Scientist: The target is an SH3b domain-containing protein from Streptomyces: MLSSVKTALALTVGGLALGLLGAATSATAADQIRTPVAGATADQASGAAAYTKYGRVTASTGVKIRSRATTYSGVLGSFYSGAKIALVCKVYGQDVDGNNIWYKLDHRSGWVTARYVKNLDYIPWCR

The starting design is a 93-residue minibinder: SEKRRLIREVRALFKKADHLVEMREDEARNLQLRVKELERAYKAARAAGAKAAAREVMRQIRITRAIIRGIKAFLRREKRELRRLRREFRRAA

The predicted pose of the binder on its target:
């Protein structure tokens, strides 16, 4: 029945949206679920995190460079589709077609939505 | 009609589910990239004789790998359920 499909699908969507509840990490990782990304400690321990990090523009129309992590901010430029671009860190910002992550550009001011950029390197959270 | 409204709602939920699966896959991929960074850091710490730093980096590698395995197992189950629900939707629509 359509209503039973809708109910089951809504539960599946809810589980996918939560992502970090125990079901996402399996029973073998349950003790670690409360600190799923300890990147700050590992970055400090590594001492080697000075590499330029990159992403690739995946949208066929390219990606606009914004003055803040939102499409309601000024456009500072753009990158063509397929461009390899330098990234510093990521923040939560405006949701763009299901993705609320934004990358801060390296070597220039500006932000690009992660909806149109696939990171090629590990991108840490901005401080 | 009620049926047409339910069909629209179910189609919207599948689209949302597909986007969320992509996000979870990107999280797992990002953690794999993190493991590669940590592996480089482990080798550097070992080469410098920094045993305490190497042990801490290896601990983070193990934790991160466990999280990746959990995400991948979860996604396998959810993708199987989504395929089942797509079949049921085709029959009911």
């Amino acid at each position: 029945m359509l209503s039973s499909v809708k109910t089951a699908l809504a539960l599946t969507v809810g589980g996918l949206a939560l992502g970090l509840l125990g079901a996402a990490t399996s029973a073998t990782a349950a003790d670690q679920i409360r600190t799923p990304v300890a990147g700050a400690t590992a970055d400090q321990a590594s001492g080697a995190a000075a590499y330029t990090k990159y992403g690739r523009v995946t949208a066929s129309t390219g990606v606009k460079i914004r003055s803040r992590a939102t499409t309601y901010s000024g456009v500072l430029g753009s990158f063509y589709s397929g461009a390899k671009i330098a990234l510093v860190c990521k923040v939560y910002g405006q949701d763009v077609d299901g993705n609320n992550i934004w990358y801060k550009l390296d070597h220039r001011s500006g932000w690009v939505t992660a909806r149109y950029v696939k990171n090629l390197d590990y991108i840490p959270w901005c401080r | 009609s009620e049926k047409r409204r339910l069909i629209r709602e179910v189609r919207a939920l599948f689209k949302k589910a597909d986007h969320l699966v992509e996000m979870r896959e990107d999280e797992a991929r990002n953690l794999q990239l993190r493991v590669k960074e940590l592996e480089r850091a482990y080798k550097a710490a070992r080469a410098a004789g920094a045993k305490a730093a190497a042990r801490e980096v290896m601990r983070q590698i193990r934790i991160t790998r466990a999280i990746i395995r959990g995400i991948k197992a979860f996604l396998r189950r959810e993708k199987r359920e989504l395929r089942r629900l797509r079949r049921e939707f085709r029959r009911a629509a």

Where do they meet?

Colleague: The binder's two helices lie against a largely nonpolar stretch of the target, including L2, L9, V13 and L16, with charged K6 alongside. The first helix also reaches target residues K118 to Y122. All structures and outcomes here are computed predictions rather than measurements.

Scientist: What about the binder mutations L33->R/R34->L/A93->L? L33 rests on target L120, D121 and Y122, R34 shares that tyrosine, and A93 grazes target L2.

Colleague: This design comes out behind in the prediction. The binder shifts, and its L34 meets target W125, but R33 and L93 find no steady partner. Losing the leucine packing at 33 may contribute.

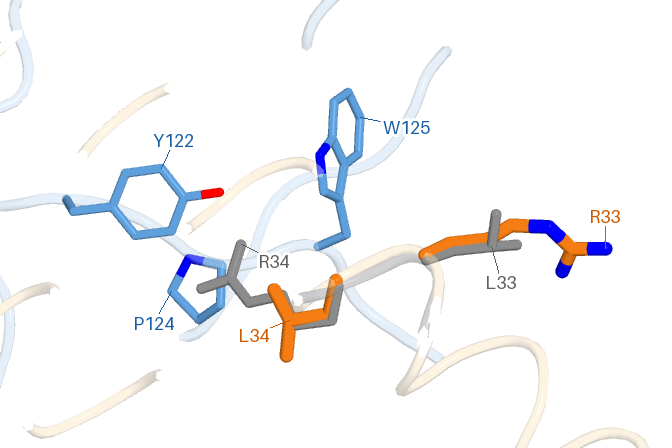
R34->L and L33->R near target Y122, P124 and W125, with the old binder overlaid on the new pose, old side chains gray, new ones orange and target residues blue. Dashes in these pictures mark polar contacts in a single prediction; only those that persist from model to model count as bonds in the text.

Scientist: And V10->M/N30->Y/R34->Q? V10 touches target K6, N30 hydrogen-bonds to target N119, and both N30 and R34 lean on target Y122.

Colleague: The calculation strongly disfavors it. The binder cannot be placed reliably, so contacts offer no explanation.

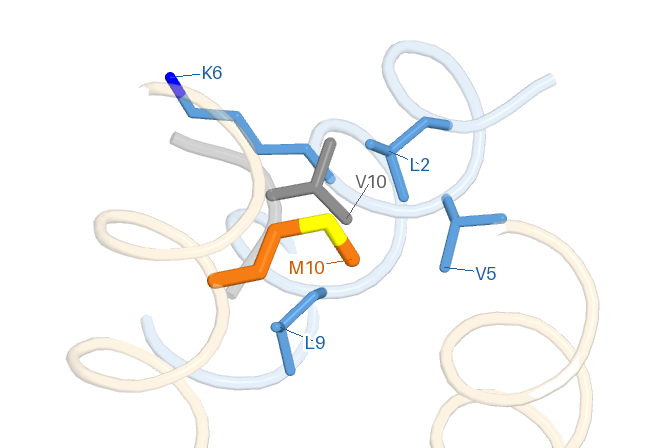
V10->M near target L2, V5, K6 and L9.

Scientist: How does L38->R/L75->E/E88->Q fare? L38 has no steady partner, while L75 and E88 skim target L16 and V5, respectively.

Colleague: It is predicted to be neutral. R38 hydrogen-bonds to the backbone of target A30, but binder E37 loses its salt bridge to target K53. Gains and losses may cancel.

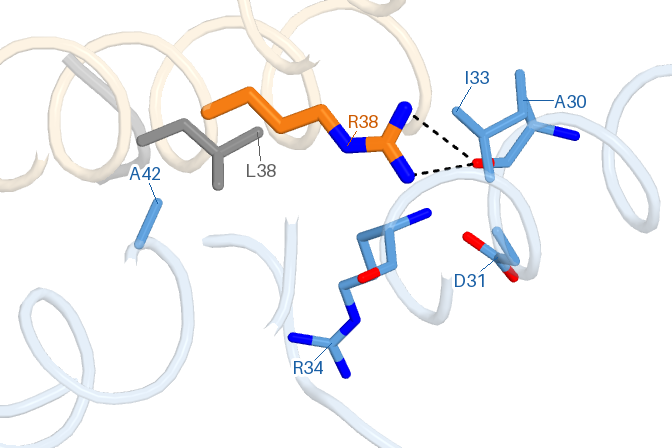
L38->R near target A30, D31 and I33.

Scientist: Consider H19->N/V21->I/N30->D. H19 brushes target D97 and R115, V21 sits on target L16, and N30 engages target N119 and Y122.

Colleague: The prediction is about level, so the starting design remains the running best. N19 bonds to the backbone of target D97, I21 keeps the valine's contact, and D30 adds a salt bridge to target K90. The new polar contacts may only repay the cost of displacing water.

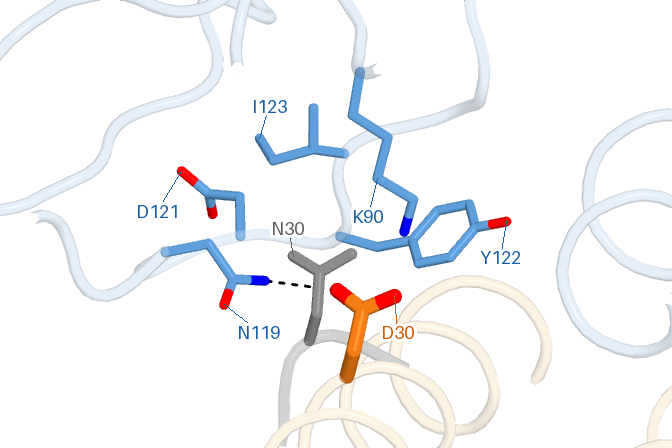
N30->D near target K90, N119 and Y122.

Scientist: What of L6->E/F14->W? L6 lies against target L2, and F14 against target L9.

Colleague: The pair is expected to help, and becomes the running best. E6 still touches target L2, adding a backbone hydrogen bond to target S3 and a salt bridge to target K6. W14 stays on target L9. Either the polar contacts or the larger ring could be responsible.

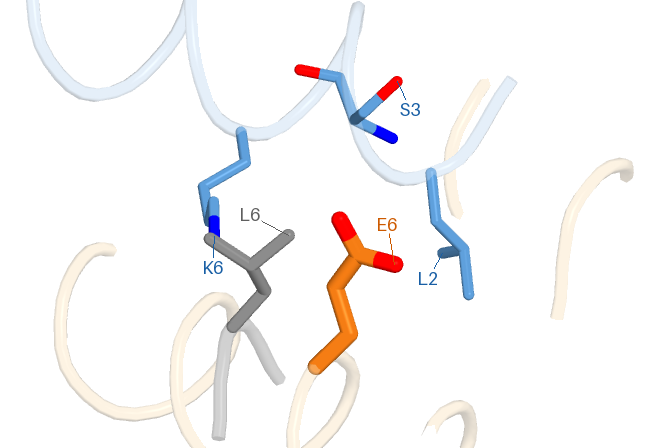
L6->E near target L2, S3 and K6.

Scientist: Then E37->T/Q60->M? Here E37 contacts target Y122, and Q60 contacts target I33.

Colleague: That is expected to hurt. M60 spreads across target I33, R34 and T35, but the shorter T37 hardly reaches the tyrosine, which may outweigh the added packing.

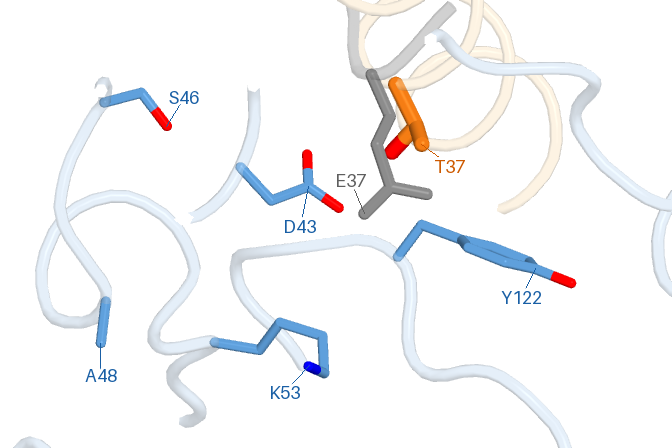
E37->T near target K53 and Y122.

Scientist: How about E6->Q/L82->M? E6 engages target L2, S3 and K6, and L82 rests on target T12.

Colleague: Little changes in the prediction, and neither mutation is kept. M82 retains the threonine contact, while Q6 keeps only target L2. The glutamate's salt bridge therefore seems dispensable, unless the methionine compensates.

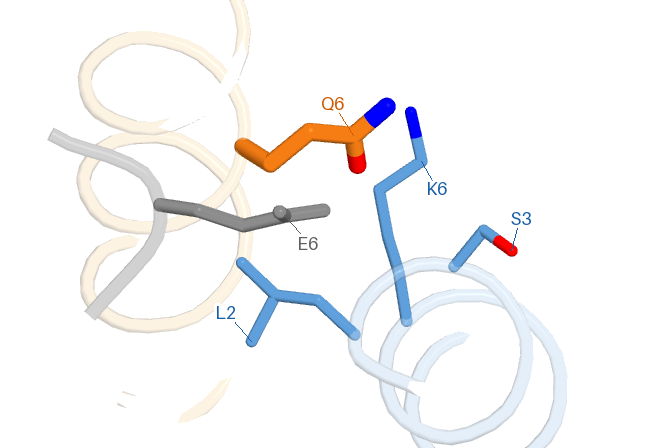
E6->Q near target L2, S3 and K6.

Scientist: And A53->R alone? That alanine, in the second helix, touches target V37.

Colleague: The calculation is indifferent, so alanine stays. The arginine finds no lasting partner, which probably leaves it little to add.

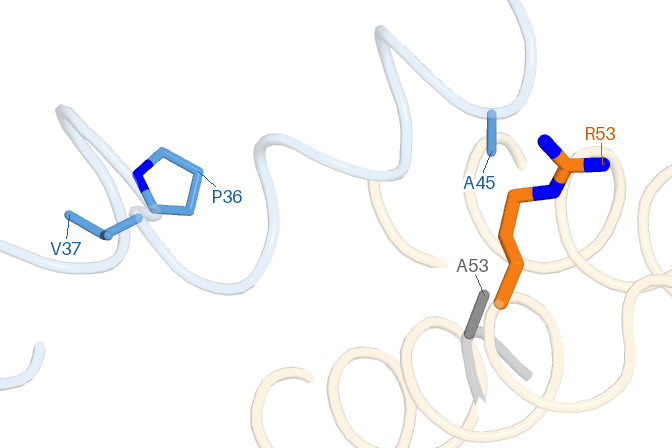
A53->R near target P36, V37 and A45.

Scientist: What does R24->I do? In the first helix, R24 bonds to the backbone of target G19 and lies along target L20 and A23.

Colleague: This is expected to be a much stronger binder, and is the new running best. I24 nestles against target L16 and L20, a nonpolar surface that probably suits a branched hydrocarbon better than a charge. Nearby, binder E22 and E27 gain salt bridges to target R115 and K90, respectively, and binder M23 meets target I101.

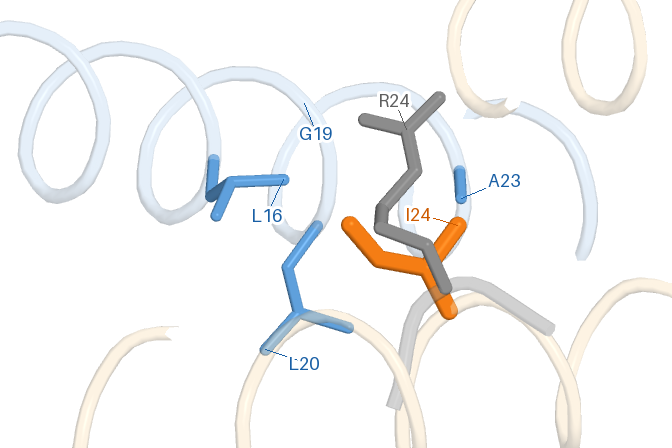
R24->I near target L16, G19, L20 and A23.

Scientist: Take A17->W/E22->Y. A17 grazes target V13 and L16, and E22 pairs with target R115.

Colleague: It falls far behind in the prediction. W17 covers target T12, V13 and L16, but Y22 has no steady contact, and binder L82 leaves target T12. The lost salt bridge or crowding by tryptophan could explain it.

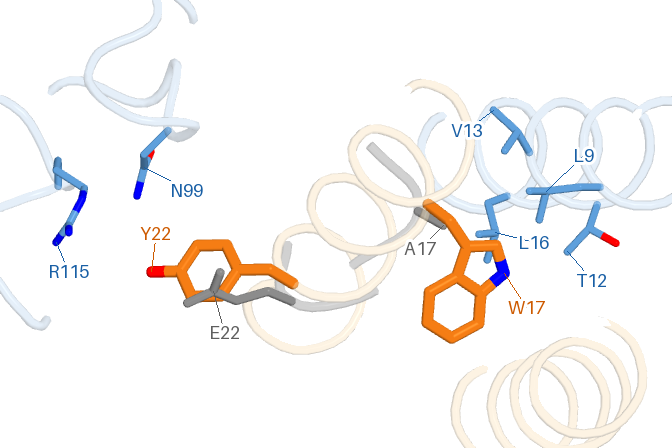
A17->W and E22->Y near target T12, V13, L16 and R115.

Scientist: What about V10->I/H19->N/A53->R? The old residues touch target K6, G98 and V37, respectively.

Colleague: The calculation favors it, and all three join the running best. I10 spans target L2 and K6, N19 stays on target G98, and R53 bonds to the backbone of target R34. Isoleucine's extra carbon may improve packing. The other two mutations appear in earlier neutral designs, but the background differs, so the credit cannot be separated.

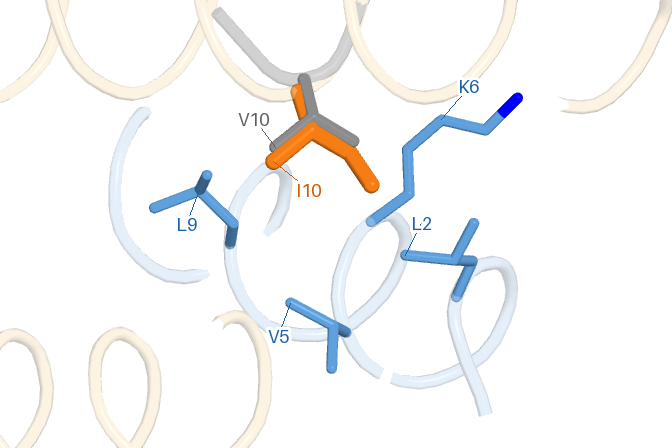
V10->I near target L2, V5, K6 and L9.

Scientist: And I10->R/E22->F/E27->Q? I10 sits against target L2 and K6, and the glutamates pair with target R115 and K90.

Colleague: That is predicted to be strongly deleterious. The binder shifts and both salt bridges vanish. R10 and F22 scarcely reach the target, while Q27 touches target A23. Putting charge into a packing position and removing the acids are both plausible causes.

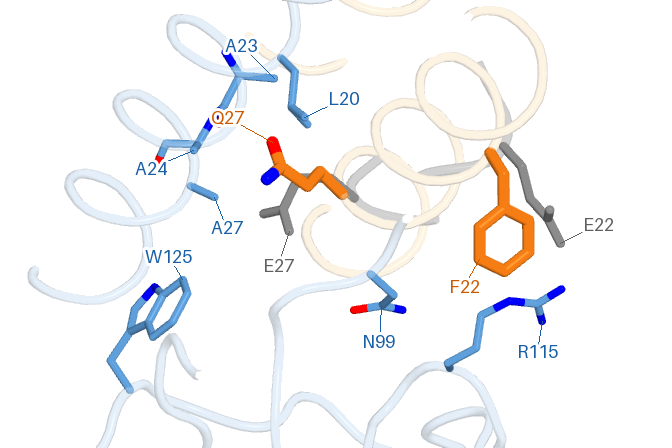
E27->Q and E22->F near target A23, N99 and R115.

Scientist: How does E6->L/N30->D do? E6 contacts target L2, S3 and K6. N30 rests on target Y122 and hydrogen-bonds to target N119 and the backbone of target I123.

Colleague: A much weaker binder is expected. L6 keeps only target L2, and D30 only target N119. Aspartate lacks asparagine's hydrogen-bond donor, which may matter here. However, an earlier design tolerates D30, so the lost polarity at 6 may also count.

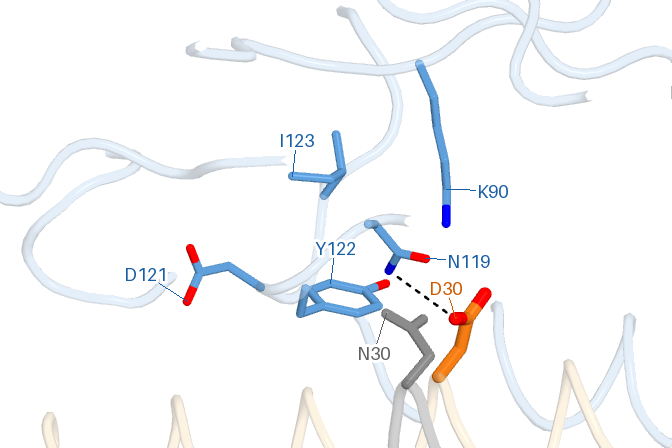
N30->D near target N119, Y122 and I123.

Scientist: What of R34->I/R53->Y? Binder R34 hydrogen-bonds to target A30, I33 and T35 and leans on target Y122. R53 bonds to the backbone of the target's own R34.

Colleague: The pair is expected to hurt badly. I34 contacts target A30, R34 and Y122, and Y53 meets target A40 and Q44. That packing apparently cannot replace the arginines' hydrogen bonds.

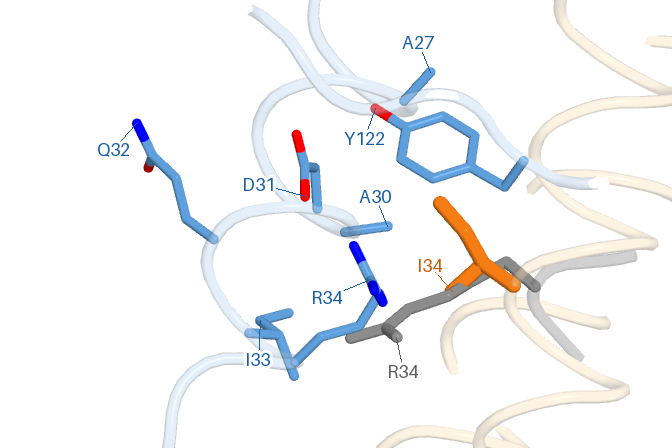
R34->I near target A30, I33, R34 and Y122.

Scientist: Consider R29->H/E78->Q. R29 hydrogen-bonds to both the backbone and side chain of target N119, close to the like charge of target K118. E78 lies on target L16.

Colleague: It is disfavored by the calculation. Q78 keeps its contact, while H29 removes the like-charge pairing but loses the side-chain bond. That bond may be worth more than the relief from repulsion.

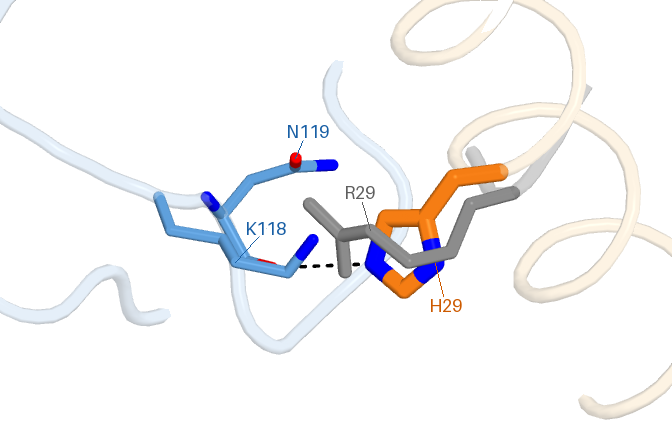
R29->H near target K118 and N119.

Scientist: And N30->T, where the asparagine engages target N119, Y122 and I123?

Colleague: It comes out far behind in the prediction. T30 still touches the tyrosine but makes neither hydrogen bond, probably because threonine is too short to span both partners.

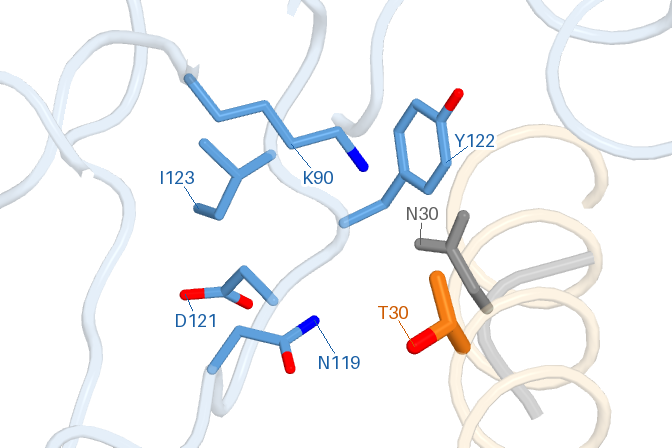
N30->T near target N119, Y122 and I123.

Scientist: Which design is best overall?

Colleague: The one carrying L6->E/V10->I/F14->W/H19->N/R24->I/A53->R, which has a confidently modelled interface and is predicted to be far ahead of the start: SEKRREIREIRALWKKADNLVEMIEDEARNLQLRVKELERAYKAARAAGAKARAREVMRQIRITRAIIRGIKAFLRREKRELRRLRREFRRAA

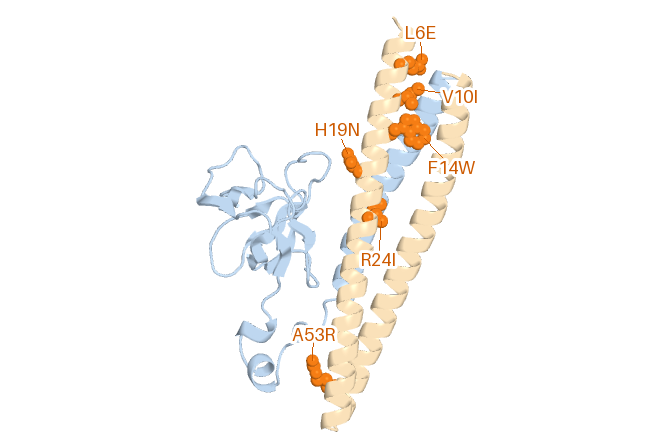
The final complex, with the target pale blue, the binder pale orange and side chains that differ from the start as orange spheres.

Scientist: So what does this target want from a binder?

Colleague: The predictions favor nonpolar side chains along the target's leucine-rich helix, most clearly isoleucine at binder position 24 against target L16 and L20. Binder I10, L13, W14 and L20 extend that surface, and a polar glutamate or glutamine appears to suit position 6.

Around target N119 to I123, they favor hydrogen bonding, above all from binder N30. Combined mutations suggest, less directly, keeping the binder's acids at 22, 27 and 37 and its arginines at 29, 34 and 53.

They argue against arginine at 24 and threonine at 30 and, more tentatively, against charge at 10, bulk at 17, and trading hydrogen bonds or salt bridges for nonpolar packing.